# Substitutions in a minibinder against a PPC domain-containing protein

The target, a PPC domain-containing protein from a Marinimicrobia bacterium (possibly one domain of it): MKPKQIESLISIGKMNYKINGTTVLLSLEPNELINKTIQSIFVKEKLNFGWISGLGAVKNIELGYYDLESKTYIKKIFKDDYELLSFSGNVTFVKGDYFIHSHVVISDRKFNCFGGHLFDATISAAGEFKITLKNTKIMRKFSNEIGLNLWCDIK

The starting design, an 89-residue minibinder: GDEDEDEDEDEDARLMEFVAANARPLLNDDPKGRRQFYYIYFGLMQFIRARRAAGLGLAGLSDEEFKALYDELLAAARAEVAEDEREEQ

Structure prediction before any mutation:
């Protein structure tokens, strides 16, 4: 495939999201990463702040639990297919860059539930998300006491 | 069933992993590089969706084609960032 054919395909490719006023509806397809896709949309569309909720089916999920005493994440990768029962997150700014922060609840085939901070997850069958936008930048600043970038100067 | 369609879905996953791995260094502490990464990732998803819509996802891609795609995505991302910087001045 020649570079000009590649460029042409990129130019006609269509992501499945729609912005209506302050609401974005987003449909993700198999093998798309949740956090990376959402952040790429914010970059492309130059959005400021958004609160995100969603559901779907996922695989290769990396979860974290923040241990406040050590100031590090305990991490676990869930490789099998899971239901995405709940996705809750927001996009803010850290030092002028977009920063996605999300937590999820997933369930296995026996309906056991697991949850935590989401580093990212791959869509296995489908993912459906709603983003509520606000035309205001919310900044995060590093807290030495907590060891995380926290919201600051909400206006 | 169409076995070729299943192979194309696996190939798309491999392509996403290849591009993400090559673009991963852009996620360092350089804000310009991080912006380039997300433009690349957006363009990758456009490419994959366009191939699926055109029925081209039934054919495998060579390593050379993966590299050509990455080079095009990177060039486009660099152009987007340069335009963003001009608009900010």

The site combines nonpolar target residues, including I6, L9, I10 and M15, with acidic E29, E32 and D97 and basic K36, K44 and K46. The binder lays its second helix across this surface, flanked by its first and third. All structures and outcomes here are computed, not measured.

Each mutant is made from, and compared with, the working design, meaning the best one so far.

## A50G

Q: Binder A50, in helix 2, rests against target L9. What happens when glycine replaces it?

A: The modelled interface improves, and A50G enters the working design. G50 only grazes target L9, I12 and G13. Losing the methyl group may let the helix settle closer, though the contacts alone do not explain the gain.

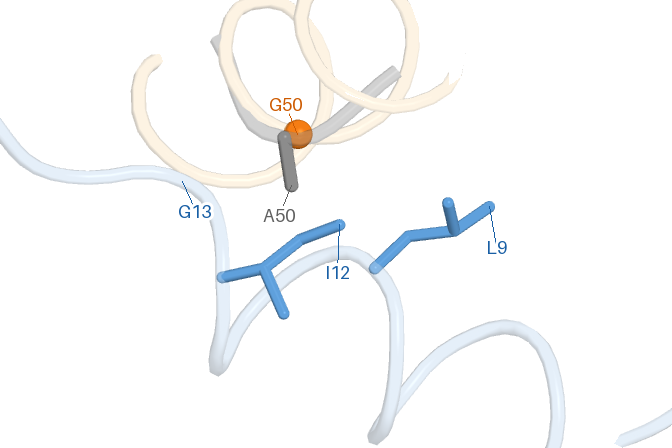
A50G near target L9, I12 and G13, with the old side chain gray, the new residue orange and target residues blue. Throughout, dashed lines are the polar contacts of just the one model drawn; the text counts only contacts that most of the models share.

## F37D, F47L and R49M

Q: Binder F37 lies against target K36, and binder F47 against target M1, I6, L9 and I10. Binder R49 forms salt bridges with target E29 and E32 and hydrogen-bonds to the target's K14 backbone. How do these three substitutions fare?

A: Predicted affinity falls sharply. D37 gains a salt bridge to target K36, but L47 reaches only target L9 and I10, and M49 loses arginine's polar bonds. The new charge pair probably cannot repay these losses.

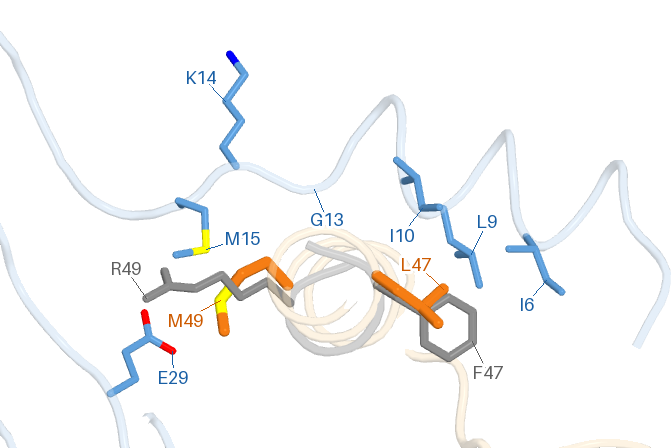
R49M and F47L with target I6, L9, I10, K14 and E29.

## E9D, F42A and F47P

Q: Binder E9 touches target P30 and N31, binder F42 nestles among target M15, Y17, S40, I41 and K44, and binder F47 covers the target's first helix. What follows from aspartate, alanine and proline here?

A: The modelled interface deteriorates severely, leaving no reliable placement for the binder. Alanine likely leaves a cavity, and proline may distort helix 2, but their effects cannot be separated.

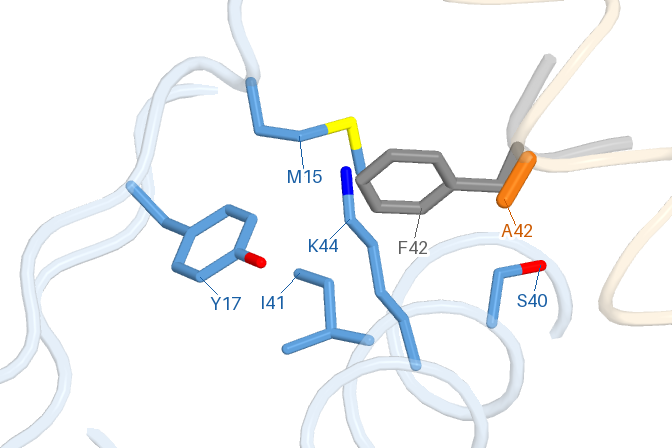
F42A with target M15, Y17, S40, I41 and K44.

## E72W

Q: Binder E72, in helix 3, touches target P3 and I6 and sits near the like charge of target E7. What does tryptophan do here?

A: It is computed to be highly unfavorable, and the binding arrangement becomes uncertain. Although the charge repulsion is removed, the large indole ring may not fit the available space.

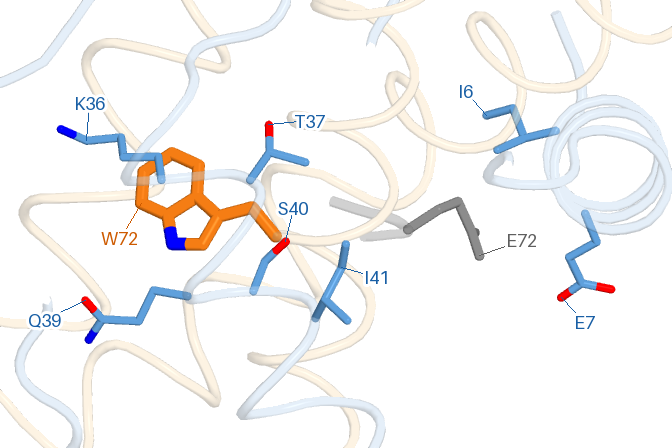
E72W overlaid on the earlier pose, with target residues including I6 and E7.

## E9L

Q: Binder E9, in helix 1, leans on target P30 and hydrogen-bonds through its backbone to target N31. Does leucine make a difference?

A: Predicted affinity holds about level, so the working design stays as it is. The P30 contact goes, but the hydrogen bond remains, presumably because it needs no particular side chain.

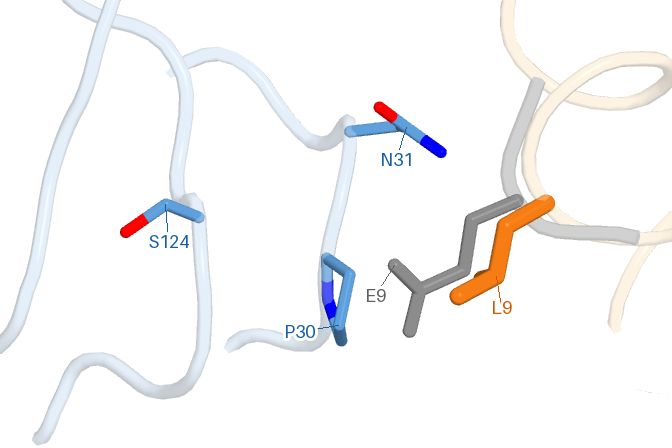
E9L with target P30, N31 and S124.

## M16H, M45H and Q46I

Q: Binder M16 touches target N31 and E32, binder M45 meets target M15, E32 and T37, and binder Q46 meets target I10 and G13. What comes of two histidines and an isoleucine?

A: The modelled interface deteriorates. H16 adds a hydrogen bond to the target's N31 backbone, H45 keeps the same neighbors, and I46 extends to target K14 and M15, while binder L56 leaves target L9. Burying polar histidine beside target M15 could be costly, but the contacts give no clear cause.

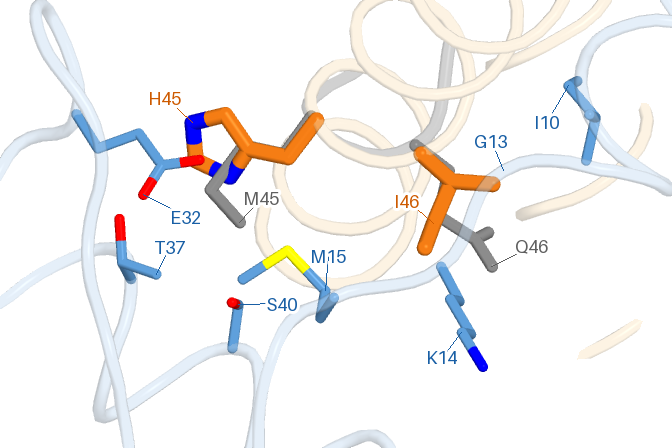
Q46I and M45H with target I10, G13, M15, E32 and T37.

## R34I, R49D and A68E

Q: Binder R34 pairs with target D97, binder R49 pairs with target E29 and E32, and binder A68 brushes target M1 and I6. What if all three change charge?

A: Predicted affinity falls steeply, and no dependable complex emerges. Isoleucine cannot form a salt bridge, and D49 would face two target acids, so lost attraction and added repulsion are plausible causes.

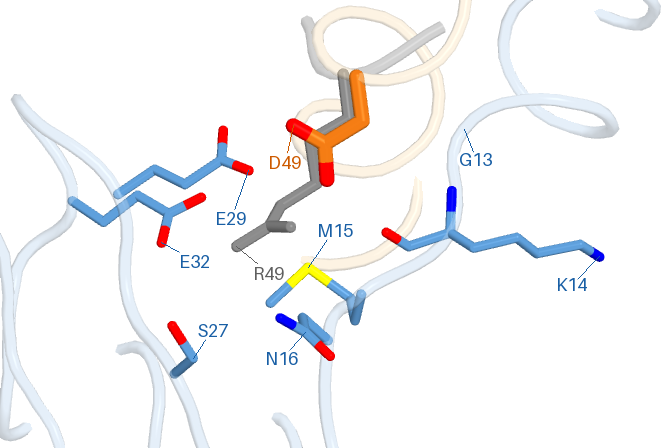
R49D superimposed on the earlier pose, with target K14, M15, E29 and E32.

## Y41W, F42Q and L69M

Q: Binder Y41 hydrogen-bonds to the target's L33 backbone and lies against target K36 and T37. Binder F42 sits by target M15, Y17 and I41, and binder L69 skims target I6. How does replacing them turn out?

A: The combination is computed to be strongly unfavorable, with the binder's position unresolved. Tryptophan lacks tyrosine's hydroxyl, and glutamine brings a polar amide into a largely nonpolar pocket. Either could contribute.

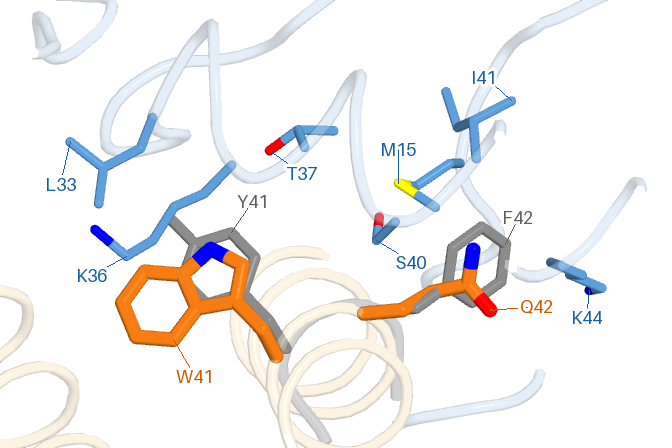
F42Q and Y41W with target M15, L33, K36, T37 and I41.

## E9D

Q: Binder E9 contacts target P30 and N31. What happens when it alone is shortened to aspartate?

A: The modelled interface scarcely changes in quality, and the substitution is not kept. Like leucine, aspartate gives up P30 and retains the backbone bond to N31. This suggests that the earlier loss with E9D came from its companions, F42A, F47P or both.

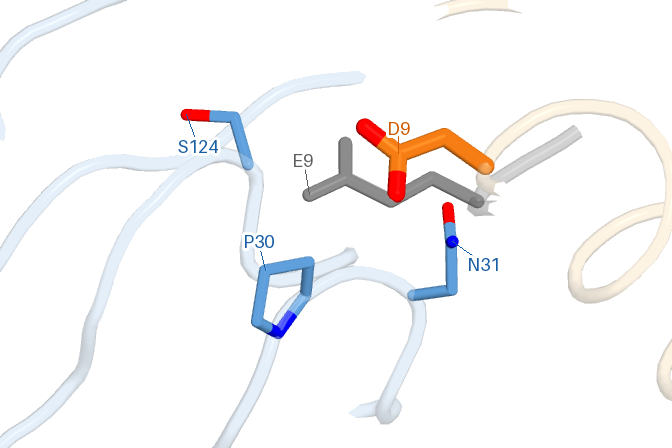
E9D with target P30, N31 and S124.

## Q46W, R49M and R52K

Q: Binder Q46 touches target I10 and G13. Binder R49 and R52 both pair with target E29, and R49 also with target E32. What is the effect of changing this stripe of helix 2?

A: Predicted affinity falls a long way, with no trustworthy pose. Lysine preserves the charge at 52, but methionine removes it at 49, and tryptophan may crowd the target backbone near G13.

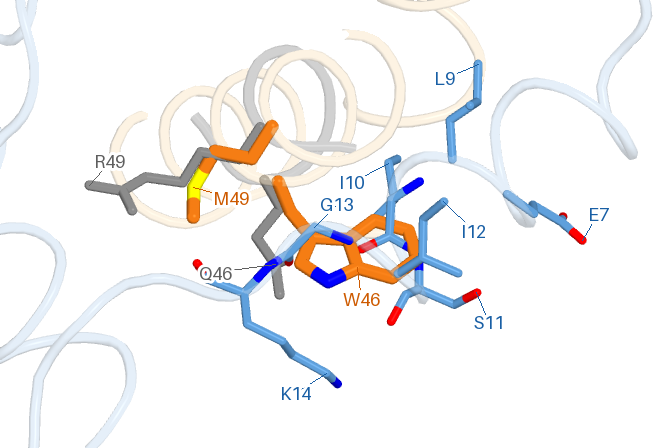
R49M and Q46W laid onto the earlier pose, with target L9, I10, G13 and K14.

## R51M, L61M and E72P

Q: Binder R51 rests on target L9, binder L61 grazes target M1, and binder E72 meets target P3 and I6. How do two methionines and a proline fare?

A: The modelled interface deteriorates greatly. None of the new residues holds a consistent target contact, and binder M16 and Y41 lose interactions along target N31 to L33. Proline may disrupt helix 3 and shift the whole binder.

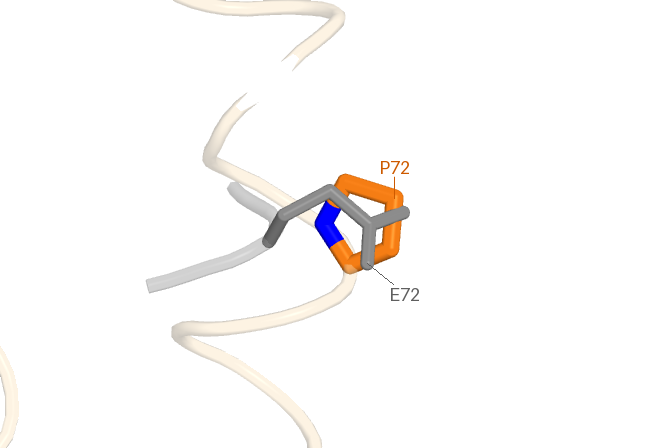
E72P, with the old binder laid onto the new pose and no target residue near enough to draw.

## L61M

Q: Binder L61 sits in a loop, just within reach of target M1. What does methionine do on its own?

A: Predicted affinity is essentially unchanged, and the working design keeps leucine. M61 touches target M1 just as lightly, while binder M16 and Q46 slip off target E32 and G13, respectively. The previous loss therefore probably involves R51M or E72P.

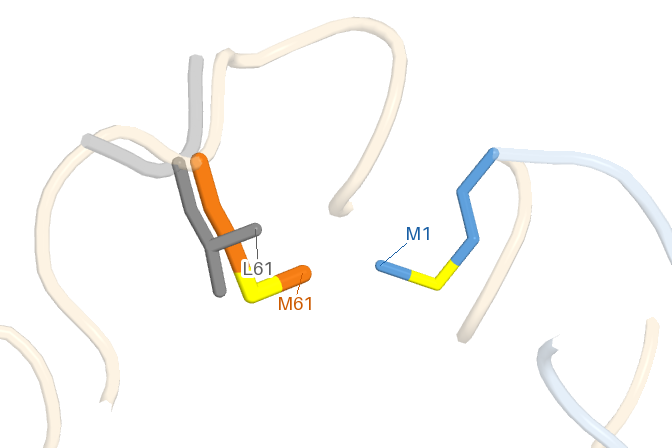
L61M beside target M1.

## D12N, A13D and R49H

Q: Binder D12 and, more faintly, A13 touch target N31, while binder R49 bridges target E29 and E32. What results from substituting all three?

A: The set is computed to be very unfavorable, and the binder finds no well-defined position. Histidine is shorter than arginine and mostly neutral, so it probably serves the acidic pair poorly. The helix 1 substitutions may also contribute.

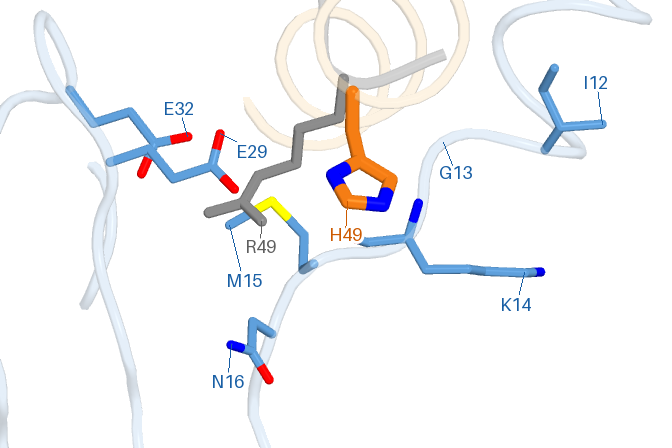
R49H overlaid on the earlier pose, with target K14, M15, E29 and E32.

## E9L, M45L and E72V

Q: Binder E9 touches target P30 and N31, binder M45 lies on target M15, E32 and T37, and binder E72 sits by target P3, I6 and E7. What do branched nonpolar residues do here?

A: Predicted affinity rises, and all three join the working design. L45 and V72 keep their predecessors' packing partners, binder L61 settles onto target M1, and binder M16 leaves target E32. Valine may relieve repulsion from target E7 without tryptophan's bulk, and leucine may fit position 45 with less flexibility to lose. E9L was neutral alone, which points toward the other two without separating them.

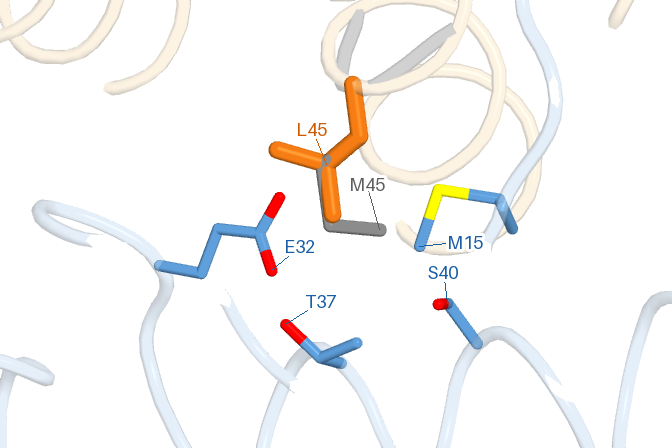
M45L with target M15, E32, T37 and S40.

## M16I, A20L and G43Y

Q: Binder M16 touches target N31, binder A20 has no consistent target contact, and binder G43 only skims target I10. What happens with isoleucine, leucine and tyrosine?

A: The modelled interface improves, and all three are carried forward. I16 stays on target N31, L20 brushes target L33 and K36, and Y43 lies against target I10 and K44. Binder Q46 gains hydrogen bonds to the target backbone at I10 and G13, and binder Y41 bonds to target T37, though binder E80 loses its salt bridge to target K44. Tyrosine plausibly fills unused space, but no mutant isolates its share.

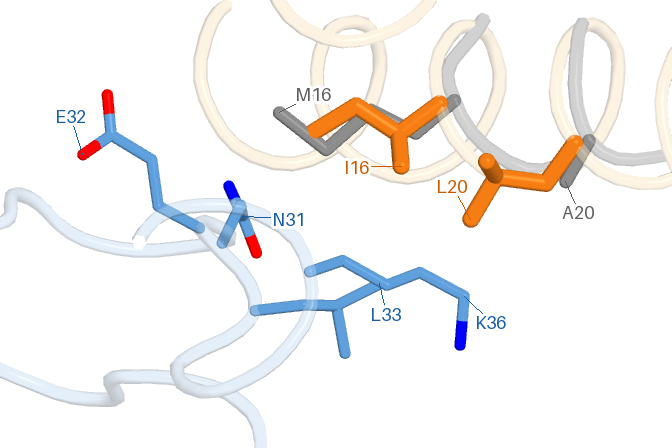
M16I and A20L with target N31, E32, L33 and K36.

## A13L, Q46S and R49K

Q: Binder A13 grazes target N31, binder Q46 bonds to the target backbone at I10 and G13, and binder R49 engages target K14, M15, E29 and E32. How do leucine, serine and lysine compare?

A: Predicted affinity stays about the same, and the mutant is not adopted. K49 preserves the salt bridges and L13 sits more fully against target N31, while the backbone bonds from positions 46 and 49 disappear. Positive charge seems to be the main need at 49, although gains and losses may be cancelling.

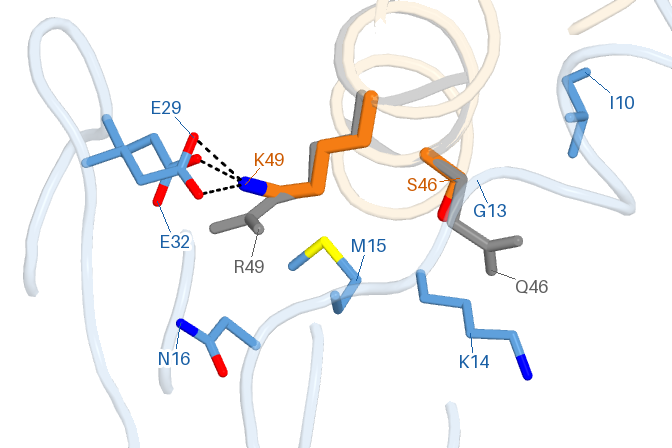
R49K and Q46S with target I10, G13, K14, E29 and E32.

## L20Y, Y39N and R49Y

Q: Binder L20 brushes target L33 and K36, binder Y39 rests on target V43 and K44, and binder R49 pairs with target E29 and E32. What do these substitutions bring?

A: The modelled interface deteriorates drastically, and no convincing bound arrangement remains. Tyrosine at 49 cannot supply the positive charge, a likely cause. Removing the ring at 39 or adding one at 20 could matter too.

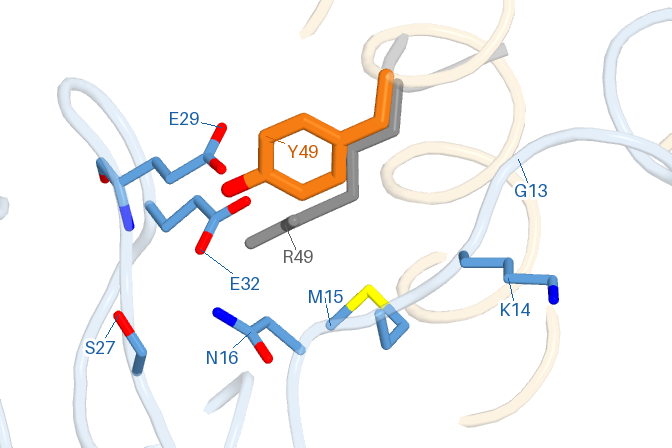
R49Y superimposed on the earlier pose, with target K14, M15, E29 and E32.

## The resulting design

The best design overall carries E9L, M16I, A20L, G43Y, M45L, A50G and E72V, and its predicted affinity is far above that of the start.

Its sequence: GDEDEDEDLDEDARLIEFVLANARPLLNDDPKGRRQFYYIYFYLLQFIRGRRAAGLGLAGLSDEEFKALYDVLLAAARAEVAEDEREEQ

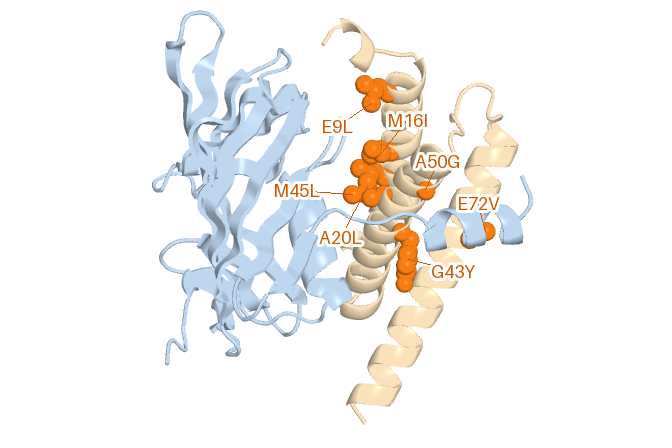
The final complex, with the target pale blue, the binder pale orange and side chains that differ from the start as orange spheres.

## What the target wants

The predictions favor an interface carried by binder helix 2. Its aromatic residues cover nonpolar surface: F42 by target M15, Y17 and I41, F47 on target I6, L9 and I10, Y41 along target L33 and T37, and Y43 against target I10 and K44. They also favor a long, positive side chain at binder position 49, arginine or lysine, facing target E29 and E32. Binder R34, R52 and D84 add surrounding salt bridges. Most of these preferences are inferred from combined substitutions.

Elsewhere on the binder, the models prefer glycine to alanine at 50, and do well with leucine at 45 and small, uncharged valine at 72. Positions 9 and 61 tolerate the single substitutions tried. The predictions argue against losing the charge at 49, replacing the rings at 42 and 47, placing tryptophan at 72, or putting proline into the contacting helices.